A tryptophan sits on a loop of our target, a chalcone isomerase domain-containing protein from Flavobacterium columnare, with several lysines and arginines nearby. Facing this site is a helical minibinder of 63 residues. The structures here are computed, as is every verdict on whether binding rises, falls or holds steady.

The target: MSNAQTQFETDGVIVPRTIEVNGGKKIQLNGFGTRSKAWVDVYVQALYLTALSQDSQIIMDSETDMAIRIEIISKMVTSRKLTNAMEKGFEKSCGERLNVMMSKINQFKALLSDEIVKGDVYILSYNPKDETISVTKNDKLKGKVEGKDFKKALFGIWLSQEPADEDLKNELLGRH

The starting binder: MSRRLREFLQDPEYEDLFRSLRRQVARGDFDDDDLDLFEVAPGGDPEKAELMREYYRELKAAQ

In silico complex, binder last:
């Protein structure tokens, strides 16, 4: 075996094997893939976990440090397009619970309101100590949204039974 | 639909893209807000981008 990789590359994006979140917690890459709209690649997504898993429900229910990293790879992505896509994802992830989640969803959408350019990196991290999702853009904290219920809804956009993209879900879970 | 689109839809090189667009339109995942994404041409070919716009219109009309 040659030297171990410390990172991967896809679609011009470097995907590190580990990241630090929540004040220095080092968590591991579980899987990564590209979100496409038709033939246009719009972002690269990576899922980082404390304990690797291929079981989406275990991941969504876990009280462990975890994060989603999204790097924008298309000039065509705007804040409005991203937030509209997130809202569609929350509708499917929340189902009947959408109405009770809307206040937290709106808080989250507001944290994505700044202008987006190709190469922007969002990190959405869950801290089990205070049960919050932190939203970071290019290493700057934009804000936090409270609740394990919100964390499950957010991760469910990509990991639930009606994910935004079935192929991407499998890639995030490390499946082929 | 036009003859050029009919011929393009038979191209096996793009079969996965046609399937992807059909799926995304059916799910509401790709809609009119995404039309400017067609400025990014499949295979770098502007004619194919025009054909994909025509195809999108056909898919929406069939809903």
């Amino acid at each position: 075996m040659s030297n171990a990789q410390t990172q991967f590359e896809t679609d011009g994006v470097i995907v590190p094997r580990t990241i630090e979140v929540n004040g220095g917690k080092k968590i591991q890459l579980n899987g990564f893939g590209t979100r496409s709209k038709a033939w246009v690649d719009v972002y690269v997504q990576a899922l980082y976990l404390t304990a690797l898993s291929q079981d989406s429900q275990i991941i969504m229910d876990s009280e462990t440090d975890m994060a989603i990293r999204i790097e924008i790879i298309s000039k065509m992505v705007t804040s409005r397009k991203l937030t509209n896509a997130m809202e569609k994802g929350f509708e499917k992830s929340c189902g009947e619970r959408l109405n009770v989640m809307m206040s937290k969803i709106n808080q989250f959408k507001a944290l994505l309101s700044d202008e987006i350019v190709k190469g922007d990196v969002y990190i959405l991290s869950y801290n089990p100590k205070d049960e919050t999702i932190s939203v970071t853009k290019n290493d700057k904290l934009k804000g936090k949204v409270e609740g394990k219920d919100f964390k499950k809804a957010l991760f469910g956009i990509w990991l639930s039974q009606e994910p935004a993209d079935e192929d991407l879900k499998n890639e995030l879970l490390g499946r082929h | 639909m036009s003859r050029r689109l009919r011929e393009f839809l038979q191209d096996p090189e793009y079969e996965d893209l046609f399937r992807s667009l059909r799926r995304q339109v059916a799910r509401g995942d790709f809609d009119d807000d995404d039309l400017d994404l067609f400025e990014v041409a499949p295979g770098g070919d502007p004619e194919k981008a025009e054909l994909m716009r025509e195809y999108y219109r056909e898919l929406k009309a069939a809903q």

That tryptophan is the target's Trp39. Each design makes one or two swaps in the template, meaning the best binder so far, and is compared with it.

We begin with Pro42Leu, in the binder's third helix, where the proline rests against the target's Trp39. The swap is predicted to be neutral, so the template stays. Leucine finds no lasting contact, and the binder's Tyr14 meets Trp39 as Phe38, Val40 and Met52 let go. These changes may cancel out.

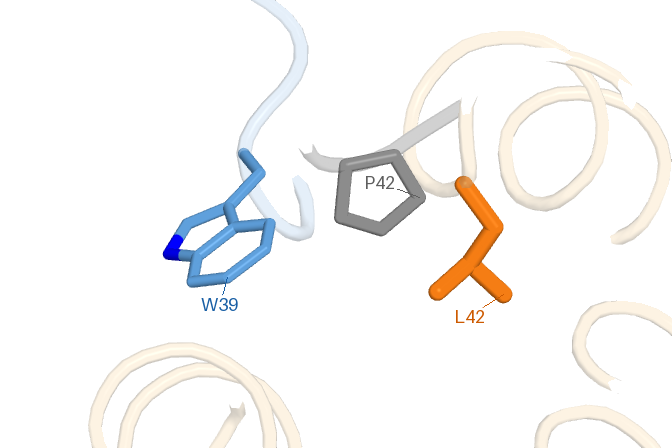
Pro42Leu beside the target's Trp39, with the old side chain in gray, the new one in orange and target residues in blue. In every panel, a dashed line is a polar contact in that particular model; the discussion ignores those that don't recur across predictions.

Gln24His and Asp33Ile come together. Gln24, in the second helix, hydrogen-bonds to the target's backbone at Ser36 and Ala38, while Asp33, in the third, forms a salt bridge with the target's Arg80. This design is expected to be a much weaker binder. It has no reliable docked position, and either loss of polar contacts could be responsible.

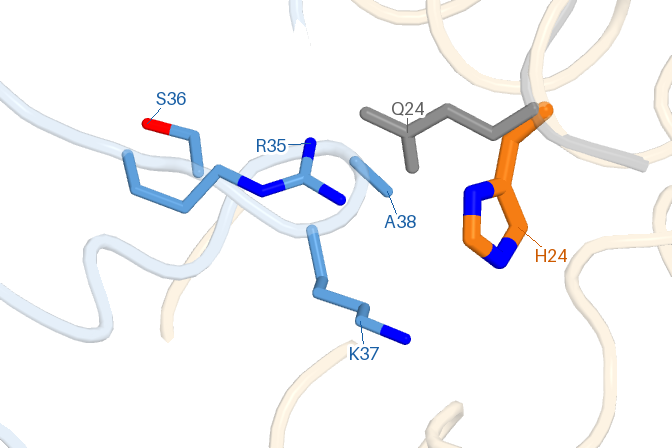
Gln24His, laid onto the template's pose, with the target's Arg35, Ser36, Lys37 and Ala38.

Glu39Pro replaces a third-helix residue that only grazes the target's Met76. The swap is predicted to be strongly deleterious, leaving no convincing complex. Proline lacks a backbone amide hydrogen, so it may distort a helix that carries many of the contacts.

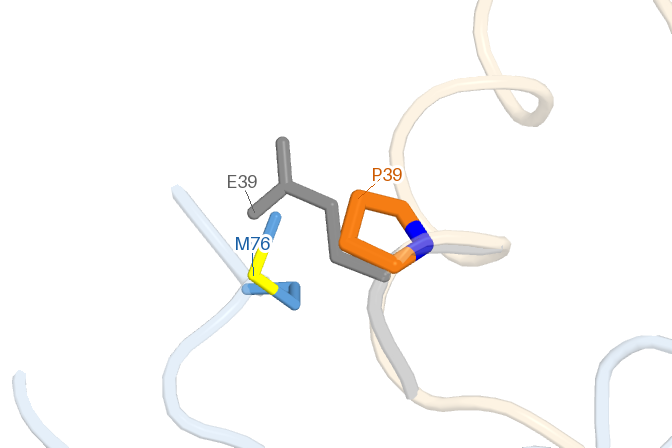
Glu39Pro near the target's Met76.

In the same helix, Asp34 lies against the target's Lys37 and pairs with its charge. Asp34Ala is expected to hurt badly. The binder's placement becomes uncertain, plausibly because a methyl group cannot replace the salt bridge.

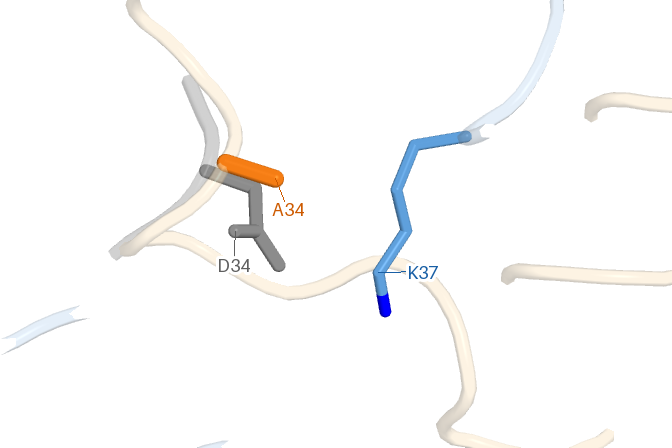
Asp34Ala with the target's Lys37.

The next design combines Phe30Arg with Asp33Tyr. Phe30, in the loop between the second and third helices, leans on the target's Lys37 and Ala38, and Asp33 is the partner of Arg80. The pair underperforms severely in silico, with no trustworthy binding mode. Adding a positive charge and removing a negative one probably suits this basic surface poorly, though the two effects cannot be separated.

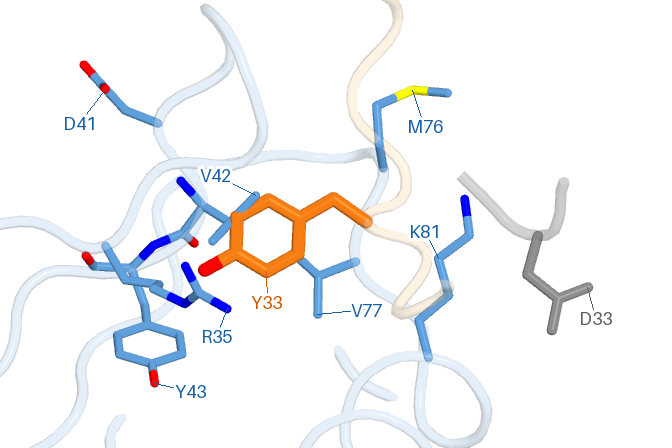
Asp33Tyr, laid onto the template's pose, with target residues including Arg35, Met76 and Lys81.

Asp34Thr returns to the aspartate that pairs with the target's Lys37. It is predicted to diminish binding sharply, and no dependable complex emerges. With a polar replacement faring like alanine, the negative charge looks like the missing ingredient.

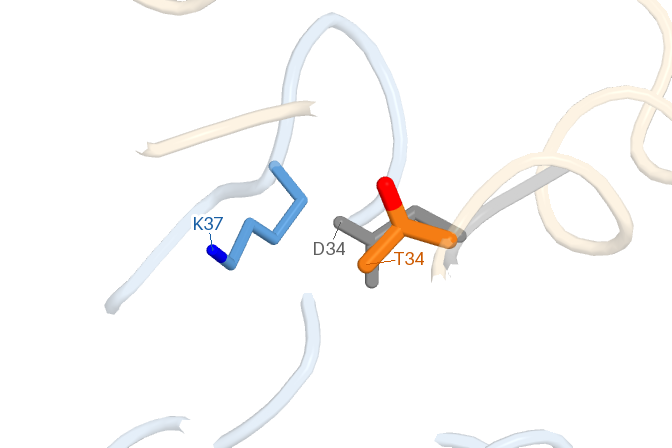
Asp34Thr with the target's Lys37.

Asp33Glu lengthens the residue that bridges to the target's Arg80 and hydrogen-bonds through its backbone to Lys81. The prediction is neutral, and the starting binder remains the template. Glutamate keeps both interactions, suggesting there is room here for either acid.

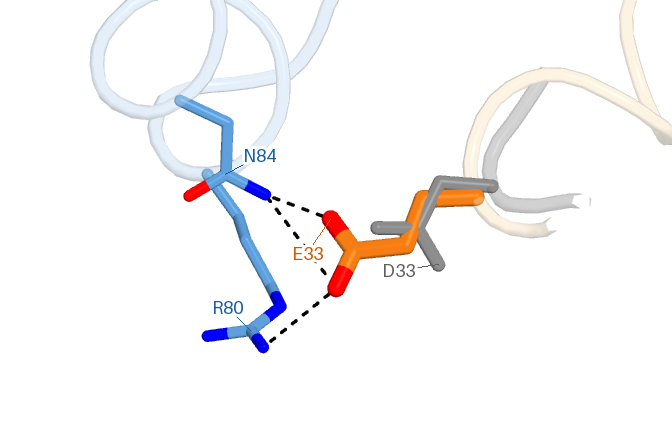
Asp33Glu with the target's Arg80 and Asn84.

In the second helix, Leu21Val shortens a side chain that sits against the target's Ala38. This design outperforms in silico and becomes the template. Valine still reaches Ala38, while the binder's Tyr14 and Asp16 now touch Trp39 and its Asp31 hydrogen-bonds to the target's Asn84. Some contacts from the binder's Phe30, Asp33 and Phe38 disappear. The smaller side chain may let the binder settle more comfortably.

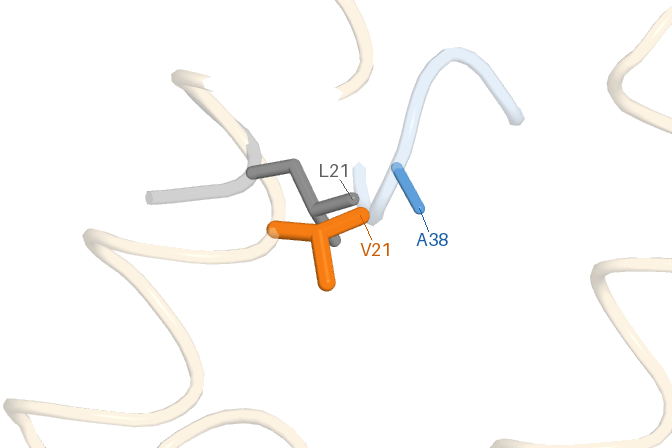
Leu21Val against the target's Ala38.

One turn away, Leu17 covers the target's Ala38 and Trp39. Leu17Trp is expected to hurt, and we leave it behind. The new ring touches Trp39 but not Ala38, and the binder's Tyr14 and Asp16 lose hold of Trp39. Its bulk probably crowds them out.

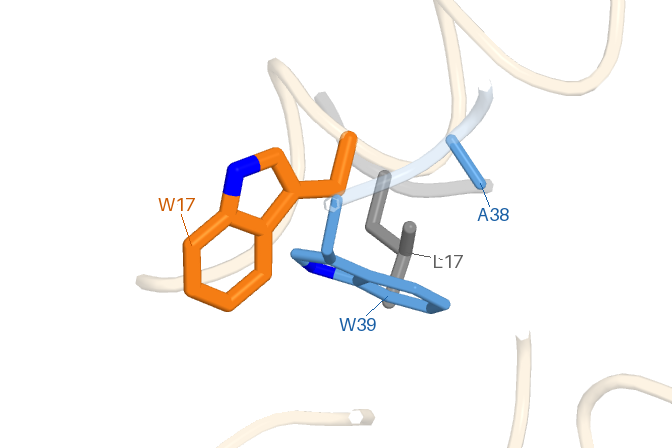
Leu17Trp with the target's Ala38 and Trp39.

Asp36Glu extends a third-helix residue that nestles against the target's Met76 and forms a salt bridge with Lys81. The result is expected to be a far weaker binder. Both contacts survive, but the binder's Asp31 loses Asn84, its Val40 loses Met76 and its Ala41 loses Trp39. The extra carbon may nudge the helix out of place.

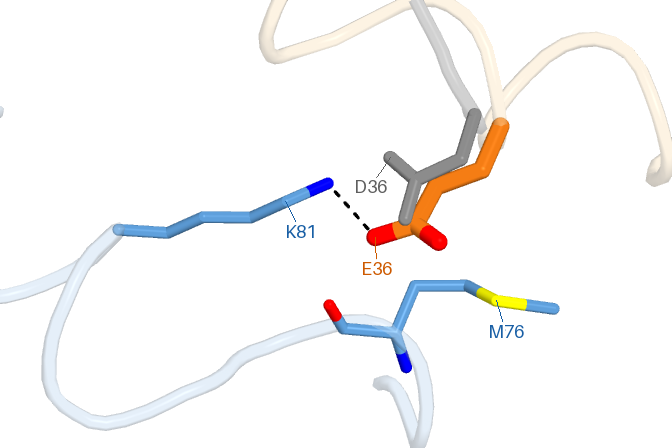
Asp36Glu with the target's Met76 and Lys81.

Asp36Asn keeps the size of that partner of Met76 and Lys81 while removing its charge. It is predicted to be highly deleterious. The salt bridge becomes an ordinary hydrogen bond, and the binder's Gly28, Asp31 and Ala41 lose contacts. Taken with glutamate, this suggests that both length and charge matter here.

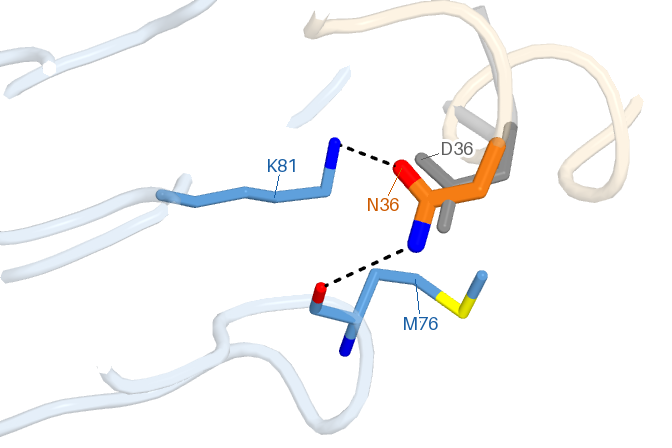
Asp36Asn with the target's Met76 and Lys81.

Arg23, in the second helix, merely brushes the target's Glu166. Arg23Lys is predicted to leave binding about where it was, and is not kept. Lysine makes no persistent contact, but there was apparently little to lose.

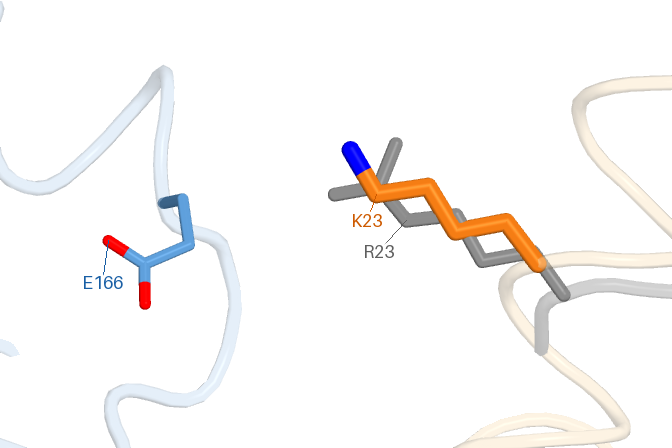
Arg23Lys near the target's Glu166.

Ser20Thr adds a methyl group to a second-helix residue that scarcely reaches the target's Ala38. The swap is predicted to boost binding and joins Val21 in the template. Threonine now packs against Ala38, perhaps filling a small gap. The binder's Asp16 trades packing on Trp39 for a hydrogen bond to it, while its Gly28 loses a bond to Lys88.

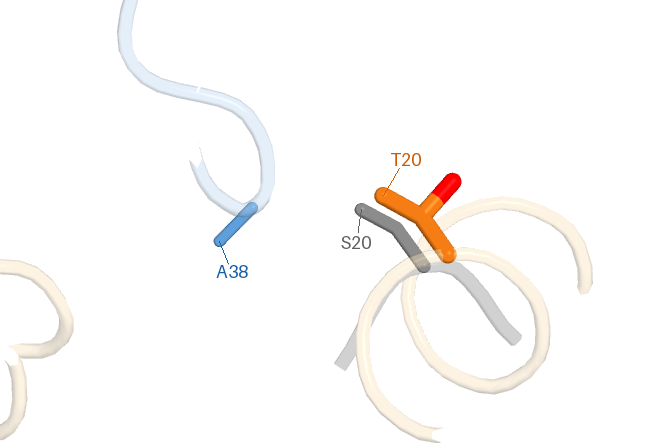
Ser20Thr beside the target's Ala38.

Gln24Glu and Gly28Asp introduce two acids, one at the glutamine that bonds to the target's Ser36 and Ala38 backbone, the other at a loop glycine just within reach of Lys88. Together they are expected to hurt considerably. Glu24 touches Ala38 without those hydrogen bonds, Asp28 hardly engages Lys88, and contacts around Trp39 rearrange. Glutamate cannot donate hydrogen bonds as glutamine does, which may explain the drop, but losing a flexible glycine could also contribute.

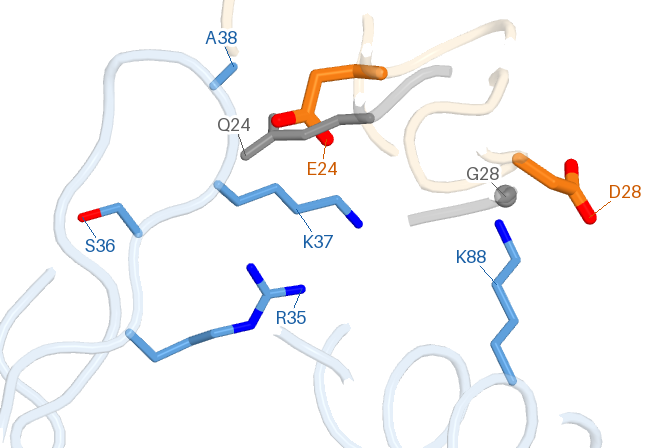
Gln24Glu and Gly28Asp with the target's Arg35, Ser36, Lys37, Ala38 and Lys88.

The binder's Leu37, in the third helix, spans the target's Lys37, Val40 and Met76. Leu37Ala underperforms by a wide margin in silico. Of those three, alanine reaches only Val40, and the binder's Asp16 loses its hydrogen bond to Trp39. The swap likely leaves a hollow in the interface.

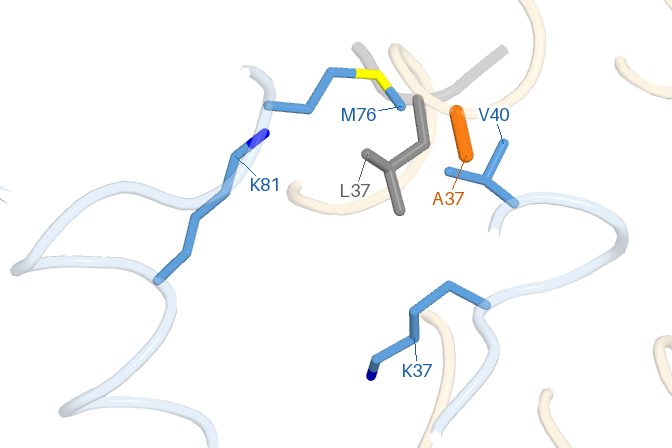
Leu37Ala with the target's Lys37, Val40, Met76 and Lys81.

Asp16Val changes the second-helix residue that hydrogen-bonds to the target's Trp39. It is predicted to diminish binding, so the aspartate stays. Valine only skims the ring and cannot accept a hydrogen bond, which probably accounts for the loss.

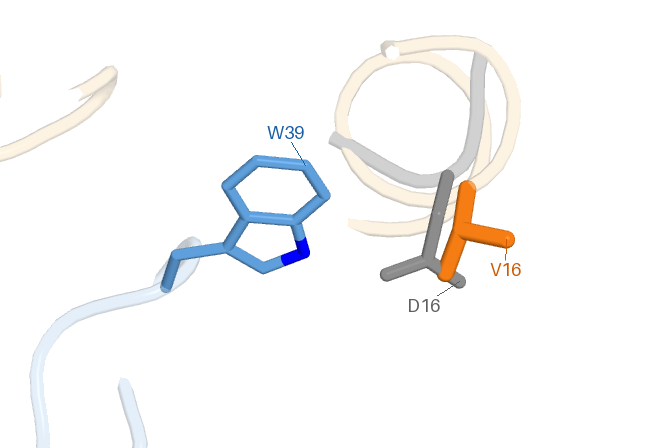
Asp16Val beside the target's Trp39.

Ala41Ser and Pro42Val alter neighbors in the third helix. Ala41 rests on the target's Trp39, while Pro42 has no regular partner in the current template. This design is expected to be a much stronger binder, and both swaps carry forward. Ser41 hydrogen-bonds to the backbone of the target's Ala38, and Val42 makes no stable contact. The binder's Asp16 and Phe38 gain packing as Thr20 and Gln24 lose some. The new bond may anchor the helix, and removing proline may steady it, but neither swap is tested alone.

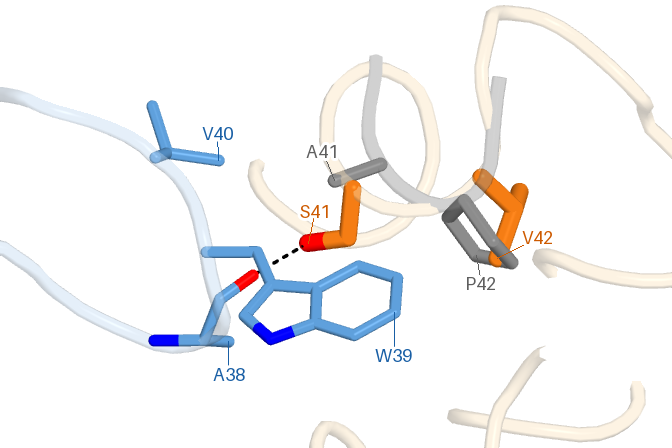
Ala41Ser and Pro42Val with the target's Ala38, Trp39 and Val40.

Another design pairs Arg27Asp with Val40Ala. Arg27, in the second helix, bonds to the backbone of the target's Pro163 and, through its own backbone, to Lys92, whose positive charge lies close by. The binder's Val40, in the third helix, meets the target's Val40 and Met76. The combination is predicted to be deleterious and is dropped. Asp27 keeps the Lys92 bond but loses Pro163, and Ala40 gives up most of the packing. These losses seem to outweigh any relief from charge repulsion.

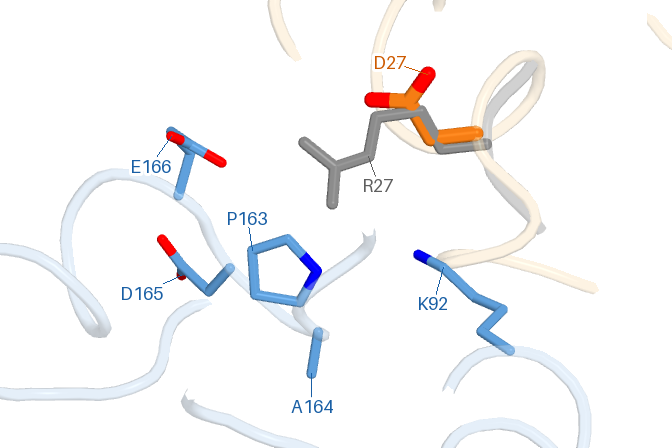
Arg27Asp with the target's Lys92, Pro163 and Glu166.

Leu37Val shortens the leucine lying across the target's Lys37, Val40 and Met76. It underperforms in silico, and the template is unchanged. Valine keeps all three partners, although the binder's Asp31 loses its bond to Asn84 amid other shifts. The contacts do not fully explain this, but like alanine, valine may fill the space less well.

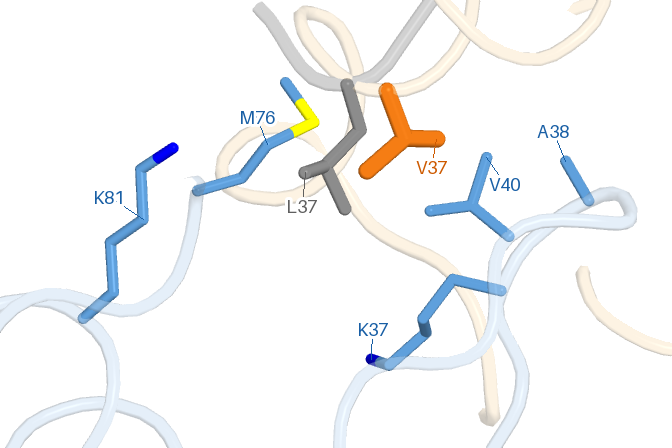
Leu37Val with the target's Lys37, Ala38, Val40, Met76 and Lys81.

The best design overall carries Ser20Thr, Leu21Val, Ala41Ser and Pro42Val. It is expected to be a far stronger binder than the starting one, and its interface is modelled with confidence.

Its sequence: MSRRLREFLQDPEYEDLFRTVRRQVARGDFDDDDLDLFEVSVGGDPEKAELMREYYRELKAAQ

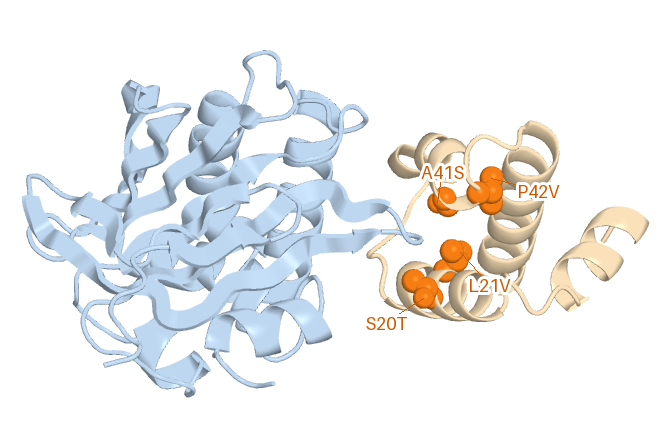
The final complex, with the target in pale blue, the binder in pale orange and the changed side chains as orange spheres.

So what does this target want? Around its Ala38 and Trp39, the predictions favor modestly sized binder side chains: leucine at 17, threonine at 20 and valine at 21. The binder's Leu37 and Val40 cover the patch formed by the target's Val40 and Met76. Hydrogen bonds complete the grip, from Asp16 to the target's Trp39 and from Gln24 and Ser41 to its backbone, though the evidence for those last two comes from paired swaps.

The target's basic residues call for well-placed acids. The predictions favor aspartate at binder position 34 for Lys37 and at 36 for Lys81, and either aspartate or glutamate at 33 for Arg80, while the binder's Asp29 and Asp31 pair with Lys92 and Lys88. They argue against neutralizing Asp34 or Asp36, lengthening Asp36, shrinking Leu37, putting tryptophan at binder position 17 or placing proline at binder position 39.